Scientist: A tryptophan sits among arginines at this site on bacterial RNA 2',3'-cyclic phosphodiesterase.

The target sequence is: MFLALWPPPELATRLHRVATQQFADQHARCLTAAQIHLTLFYLGPSDTEQRRCAEKVATTLETPPFTLALSRLGHWPRPRVGWIAPEESPLGLITLVSRLQPGLGECGFRIDSRPWQAHLTLVRKLRRPPLSEAIEQPLLWPVSEFVLVESRTRPTGVEYRILQRWPLNDQDLRENHRLC

The starting minibinder, our first baseline, is: QEEEEEEEEEEEYYQSLLQAFQEEFMDLAERGDIEAALEILEEILDEDSPFADQVIDLFPYFFGDRL

The predicted pose of the binder on its target:
């Protein structure tokens, strides 16, 4: 299991197109639109108690929504990964990650406290850098929720299932005003 | 039914491998032995297996600012 930001289908389709257009390596494996995501925390195999603890942490969390402006392209040669990232992590994302960490640690999950840079994997088995270091027009992702995801191993790759969703809260909560 | 039980057991196996990988990688990285951590990663990634694909997808923060 892991916690993630999951792009809406239209954005995921555009991200898949960036993968195919910007990474000119015929040996690379582009992620499908259904596979592209931004991982927040890996939780691993969890018993029912750890899962319920993580769900309680996520449910009680209050952080504002934010927008990701995805523009930077990169390559990590040793894991052979091509990725897209925001130029800078917005404060809302930094706040979300930092507020999840203590509660997840109390649930018994091992959490890396070192500085972290958000990215979305676009291609695997990549042996060369992208054609450009950035896309000209950033892909805008208004983020209003985060998710718990289960992964399954298939002969064709990894399949993902969203188990639960949590809204990012602000004072206005998007036209609903105040729910409680 | 038998196929579903085998699939669940296989998935549990891969999830335990991912947890062990995370623990070992984090231990090496915390001690500052980044090269040893990356060598373990590279050994897994040399396998063309569903496990290697899952390692890449599930541990992006292990590869980000340290690669």
């Amino acid at each position: 299991m892991f916690l993630a930001l999951w792009p809406p289908p239209e954005l995921a389709t555009r991200l898949h197109r960036v993968a195919t257009q910007q990474f000119a390596d015929q040996h690379a494996r582009c992620l499908t639109a259904a596979q592209i995501h931004l991982t927040l925390f890996y939780l691993g195999p969890s018993d029912t108690e750890q899962r319920r603890c993580a769900e309680k942490v996520a449910t009680t969390l209050e952080t504002p929504p934010f927008t990701l402006a995805l523009s930077r392209l990169g390559h990590w040669p040793r894991p052979r990964v091509g990725w897209i990232a925001p130029e800078e992590s917005p404060l809302g994302l930094i706040t979300l990650v930092s507020r999840l960490q203590p509660g997840l640690g109390e649930c018994g999950f091992r959490i890396d406290s070192r500085p972290w840079q958000a990215h979305l994997t676009l291609v695997r088995k990549l042996r060369r850098p992208p054609l450009s270091e950035a896309i000209e027009q950033p892909l805008l992702w208004p983020v209003s929720e985060f998710v718990l995801v289960e992964s399954r191993t298939r002969p064709t790759g990894v399949e993902y299932r969203i188990l639960q969703r949590w809204p990012l809260n602000d004072q206005d909560l998007r036209e609903n005003h105040r729910l409680c | 039914q038998e196929e579903e039980e085998e699939e669940e057991e296989e998935e549990e196996y891969y999830q335990s491998l991912l947890q062990a990988f995370q623990e070992e990688f984090m231990d090496l990285a915390e001690r500052g032995d980044i090269e040893a951590a990356l060598e373990i990663l590279e050994e897994i990634l040399d396998e063309d297996s569903p496990f290697a694909d899952q390692v890449i997808d599930l541990f992006p923060y292990f590869f980000g600012d340290r690669l």

Colleague: Every effect comes from comparing predicted interfaces, so structures and outcomes alike are computed rather than measured.

Scientist: In the binder's third helix, Leu58 rests against the target's Tyr42, while Phe59 has no steady partner. Do L58D and F59D sacrifice binding strength?

Colleague: Yes, predicted strength falls sharply, and no reliable pose emerges. Two charges replacing greasy side chains may spoil the interface or the binder's fold.

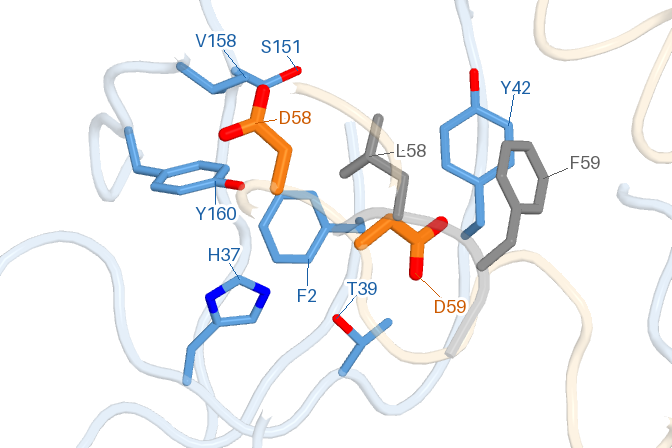
L58D and F59D overlaid on the earlier pose near target Tyr42, with old side chains gray, new ones orange and target residues blue. These views use one predicted model apiece and draw its polar contacts as dashes; the text counts only contacts that most of the models share.

Scientist: Binder Glu11 touches target Arg152 and Thr153, Tyr61 meets target Asp112 and Trp116, and Leu67 meets that tryptophan, Trp76. Should E11Q, Y61N and L67Y go into affinity maturation?

Colleague: They're optional; predicted binding seems unaffected. Gln11 keeps both partners, Asn61 keeps Trp116, and Tyr67 moves to target Arg78, so the trades may balance. The baseline stays.

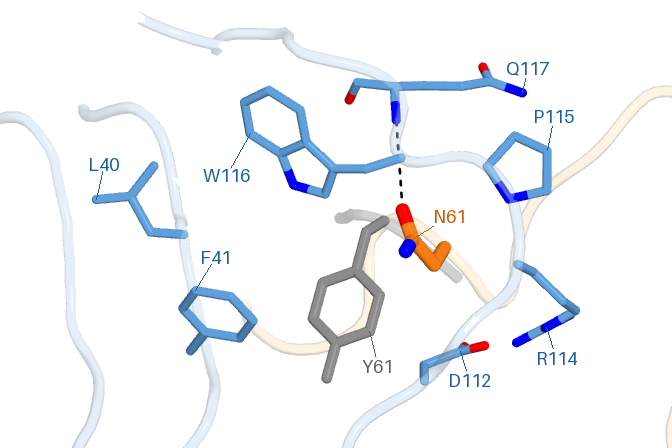
Y61N beside target Asp112, Arg114 and Trp116.

Scientist: In the binder's first helix, Gln15 touches target Pro45 and Gln22 touches target Tyr42. I'm worried Q15L and Q22I, with F59I, might wreck binding. Should I be?

Colleague: No, they're predicted to leave it alone. Leu15 and Ile22 keep those partners, and Ile59 reaches target Trp76 and Pro79. These ring surfaces apparently accept nonpolar neighbors, but the edits aren't kept.

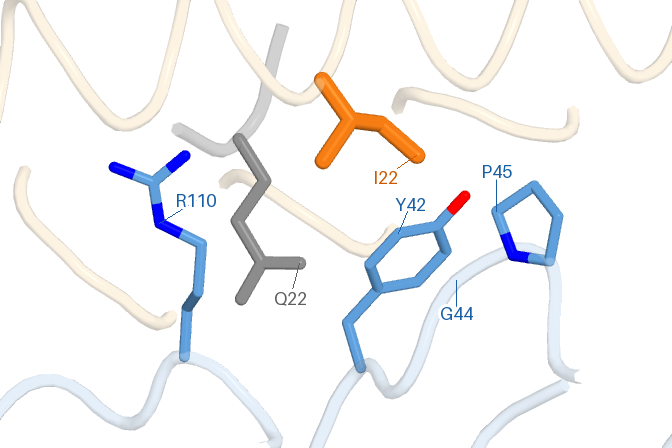
Q22I beside target Tyr42 and Pro45.

Scientist: Binder Leu18 grazes target Tyr42, and Asp53 grazes target Arg124, Gly157 and Val158. Does the L18V, D53H variant hold on as well?

Colleague: No, it's predicted to hold less well, and its placement is uncertain. Removing an acid near arginine could matter, as could shrinking the leucine.

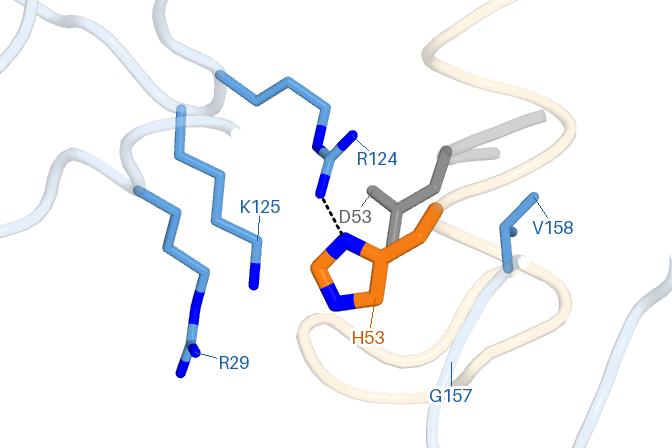
D53H near target Arg29 and Arg124.

Scientist: Binder Leu38 leans on target Arg78, Asp48 forms salt bridges with target Arg29 and Lys125, and Phe62 brushes target Asp112. Do L38R, D48N and F62M sacrifice strength?

Colleague: Yes, predicted strength drops, without a dependable pose. Adding a positive charge and removing a negative one plausibly suits this basic surface poorly.

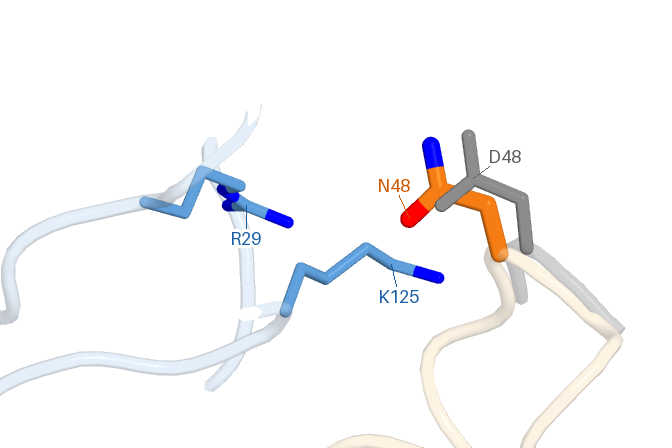
D48N near target Arg29 and Lys125.

Scientist: Binder Glu11 hydrogen-bonds to the backbone of target Thr153, while Phe51, in the third helix, lacks a steady contact. Should E11A and F51E go forward?

Colleague: Yes; they boost predicted binding and become the baseline. The pose shifts, Ala11 lets go, and Glu51 hydrogen-bonds to Thr153, which a phenylalanine side chain cannot do. That may help, though neither edit is isolated.

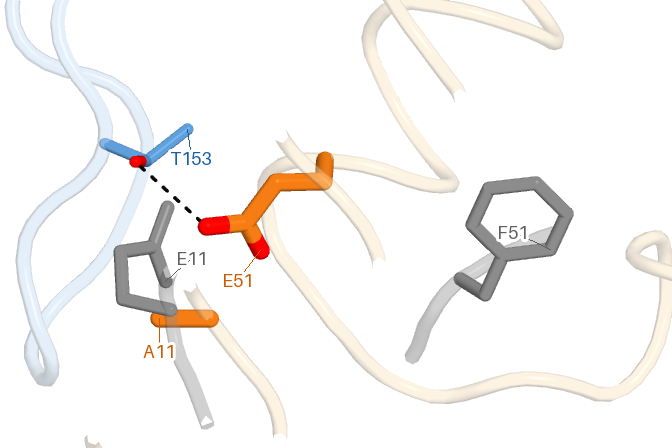
E11A and F51E near target Thr153, with the old binder overlaid on the new pose.

Scientist: Binder Leu38 still meets target Arg78, Phe59 now touches target Pro79, and Leu67 spans target Trp76 and Pro79. Should I worry about L38G, F59L and L67G?

Colleague: Yes, binding is predicted to worsen greatly, with no trustworthy pose. Glycine offers no side chain for packing and may loosen the second helix.

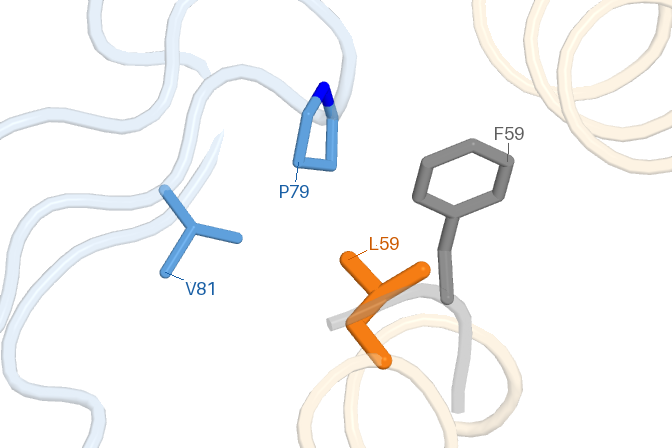
F59L overlaid on the earlier pose near target Pro79 and Val81.

Scientist: Binder Gln22 and Phe62 touch target Tyr42, Phe62 also makes a backbone hydrogen bond with target Arg114, and Asp57 pairs with target Arg124. Does the Q22N, D57F, F62E variant hold on as well?

Colleague: No, its predicted hold is far weaker. No clear pose emerges, so the loss of an acid and of Phe62's ring is only a possible cause.

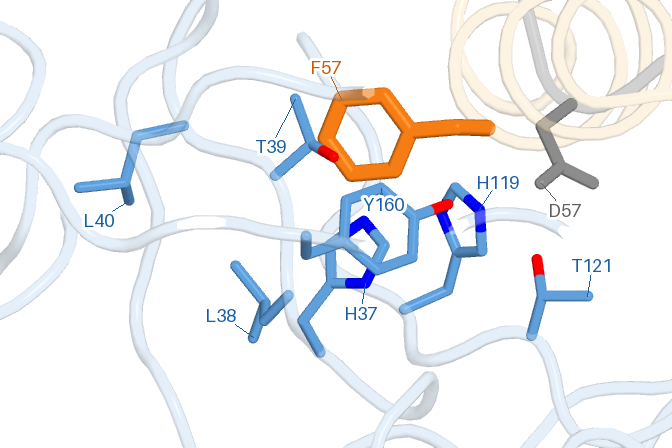
D57F overlaid on the earlier pose near target His37, Thr39 and His119.

Scientist: Binder Asp48, in a loop, now only skims target Arg29 and Lys125, while Phe59 rests on target Pro79. Do D48N and F59Y sacrifice strength?

Colleague: Yes, the predicted loss is large, and the pose is unresolved. Asp48's charge may help at a distance, or tyrosine's hydroxyl may fit poorly.

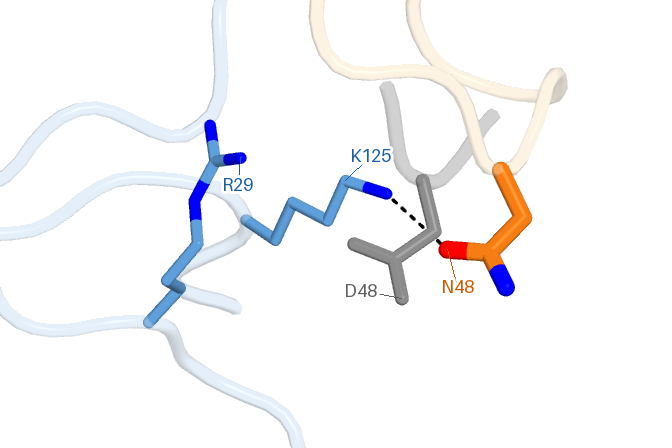
D48N beside target Arg29 and Lys125.

Scientist: Binder Gln22 and Tyr61 hydrogen-bond to target Tyr42, with Tyr61 also against target Thr39, Phe41 and Trp116. The binder's loop residue Pro50 meets target Thr153, Gly157 and Val158. Should Q22L, P50Y and Y61V go into maturation?

Colleague: No; they undermine predicted binding. Tyr50 reaches target Phe2 and Tyr42, but both hydrogen bonds vanish and Val61 makes little contact. Those losses may matter, yet earlier edits at 22 and 61 are tolerated, so replacing the rigid proline is also suspect.

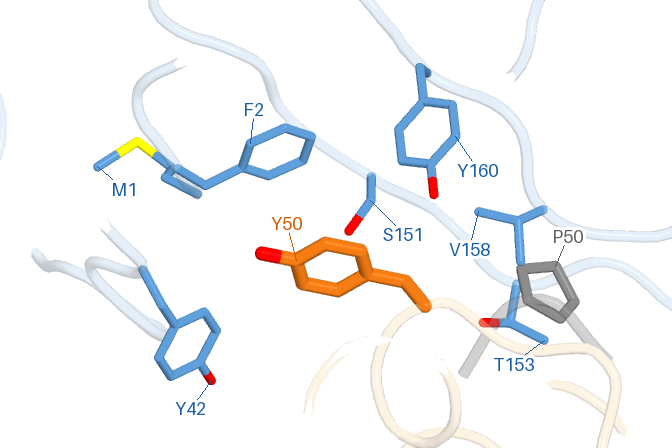
P50Y near target Phe2, Tyr42 and Val158, with the old binder overlaid on the new pose.

Scientist: In the binder's third helix, Ile56 touches target Pro79, Pro60 touches target Trp76 and Pro79, and Asp65 skims target Arg114, Pro115 and Gln117. Might I56V, P60L and D65G wreck binding?

Colleague: No, they're predicted to enhance it greatly, making this the baseline. Leu60 covers target Trp76, Pro79 and Val81, while Val56 and Gly65 make only glancing contact. Leucine plausibly fills this nonpolar patch and suits a helix better than proline, though the gain belongs to the trio.

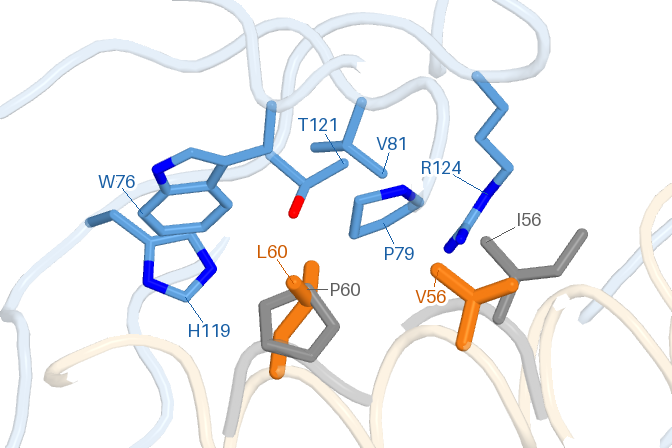
P60L and I56V near target Trp76, Pro79 and Val81.

Scientist: Binder Asp53 now forms salt bridges with target Arg29 and Arg124, and Leu60 covers that patch. Does the D53N, L60A variant hold on as well?

Colleague: No, its modelled hold weakens. Asn53 touches Arg124 but forms neither bridge, and Ala60 reaches only Trp76. Lost charge and lost bulk could both contribute.

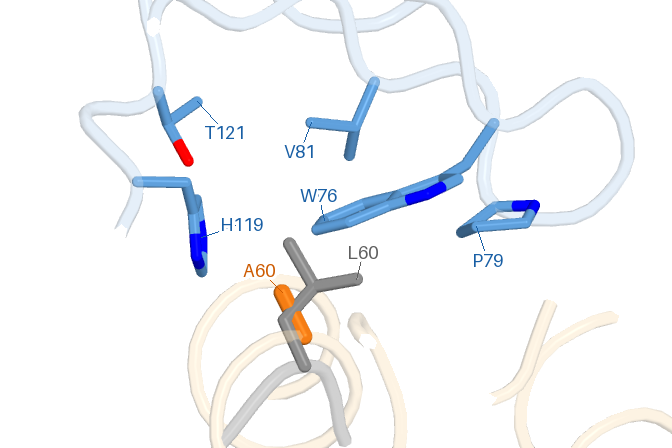
L60A near target Trp76, Pro79 and Val81.

Scientist: Binder Leu60 shares target Trp76 with Leu67, at the binder's tail. Do L60E and L67Y sacrifice strength?

Colleague: Yes, computed strength declines. Glu60 hydrogen-bonds to target His119 and Thr121 but leaves Pro79, which Tyr67 picks up. Since L67Y also appears in a neutral variant, charge on the nonpolar patch is the likelier cost.

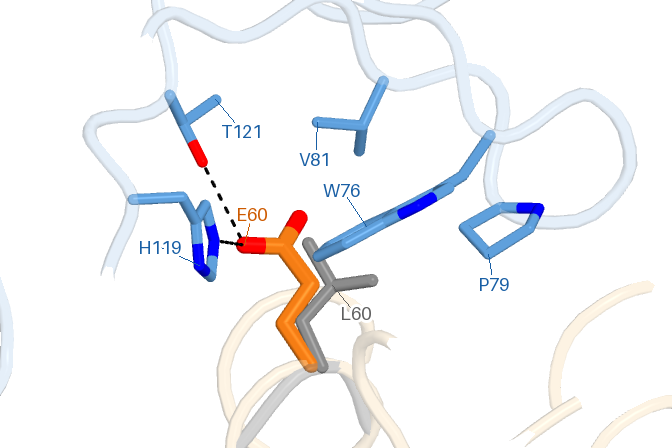
L60E near target Trp76, His119 and Thr121.

Scientist: Binder Gln19 touches target Pro45, Met26 lies along target Arg110, Ile111 and Asp112, and Asp46 pairs with target Arg80. Should Q19D, M26A and D46E go forward?

Colleague: Yes; predicted binding improves, and they join the baseline. Asp19 keeps Pro45, Ala26 keeps only Arg110, and Glu46 has no steady partner. Elsewhere, binder Asp48 pairs with target Lys125 and Leu60 reaches target His119, but these mixed changes don't clearly explain the gain.

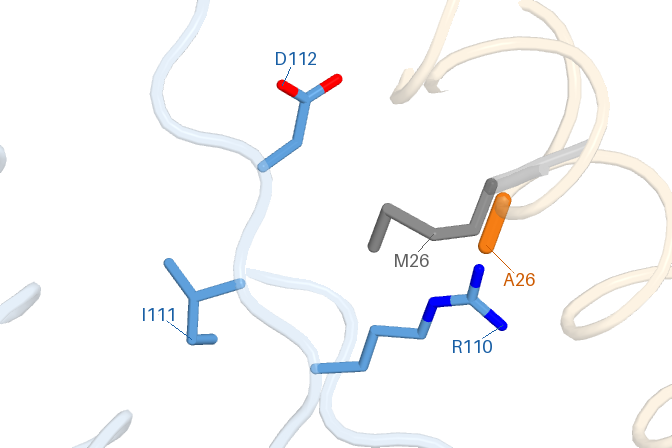
M26A beside target Arg110, Ile111 and Asp112.

Scientist: Binder Asp53 bridges target Arg29 and Arg124, while Val56 brushes target Pro79, Val81 and Arg124. Should D53L and V56D worry me?

Colleague: Yes, binding is predicted to worsen severely. Leu53 meets target Leu31, Arg124 and Val158 but cannot form salt bridges, and binder Asp57 also loses its bridge to Arg124. Asp56 stays peripheral. Nonpolar contact seems a poor substitute for charge pairing here.

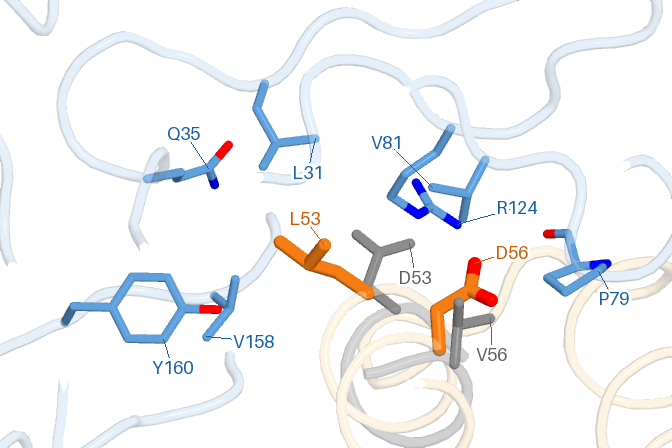
D53L and V56D near target Leu31, Val81 and Arg124.

Scientist: Which design comes out best?

Colleague: The one carrying E11A, Q19D, M26A, D46E, F51E, I56V, P60L and D65G. It's predicted to bind far better than the start, with a confidently modelled interface.

Its sequence is: QEEEEEEEEEAEYYQSLLDAFQEEFADLAERGDIEAALEILEEILEEDSPEADQVVDLFLYFFGGRL

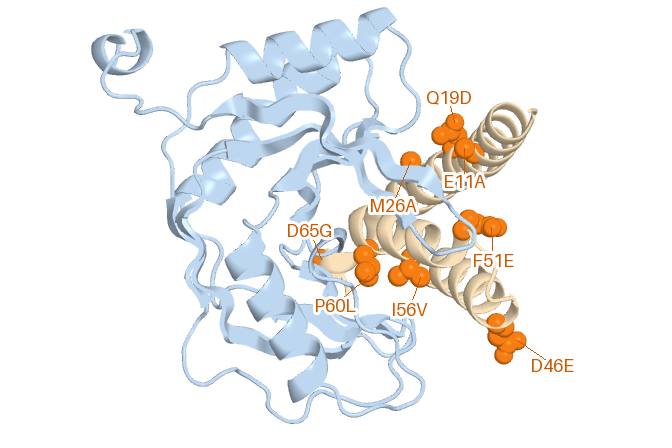
The final complex, with the target pale blue, the binder pale orange and side chains that differ from the start as orange spheres.

Scientist: So what does this target want?

Colleague: The predictions favor nonpolar packing surrounded by acids. On the binder's third helix, that means leucine at 60 against target Trp76, Pro79 and Val81, Phe59 on Pro79, and Leu58 and Tyr61 on target Tyr42. Binder Gln54 adds hydrogen bonds to target Ser151 and Thr153.

They also favor binder aspartates at 53 and 57 facing target Arg124, and at 48 facing target Lys125, while acids on the first two helices meet target Arg154, Arg110 and Arg78. Because the edits come in groups, each position's role is inferred, but the predictions discourage neutralizing those aspartates, replacing binder Leu38 with arginine or glycine, shrinking Leu60, or putting acids at binder positions 58 to 60.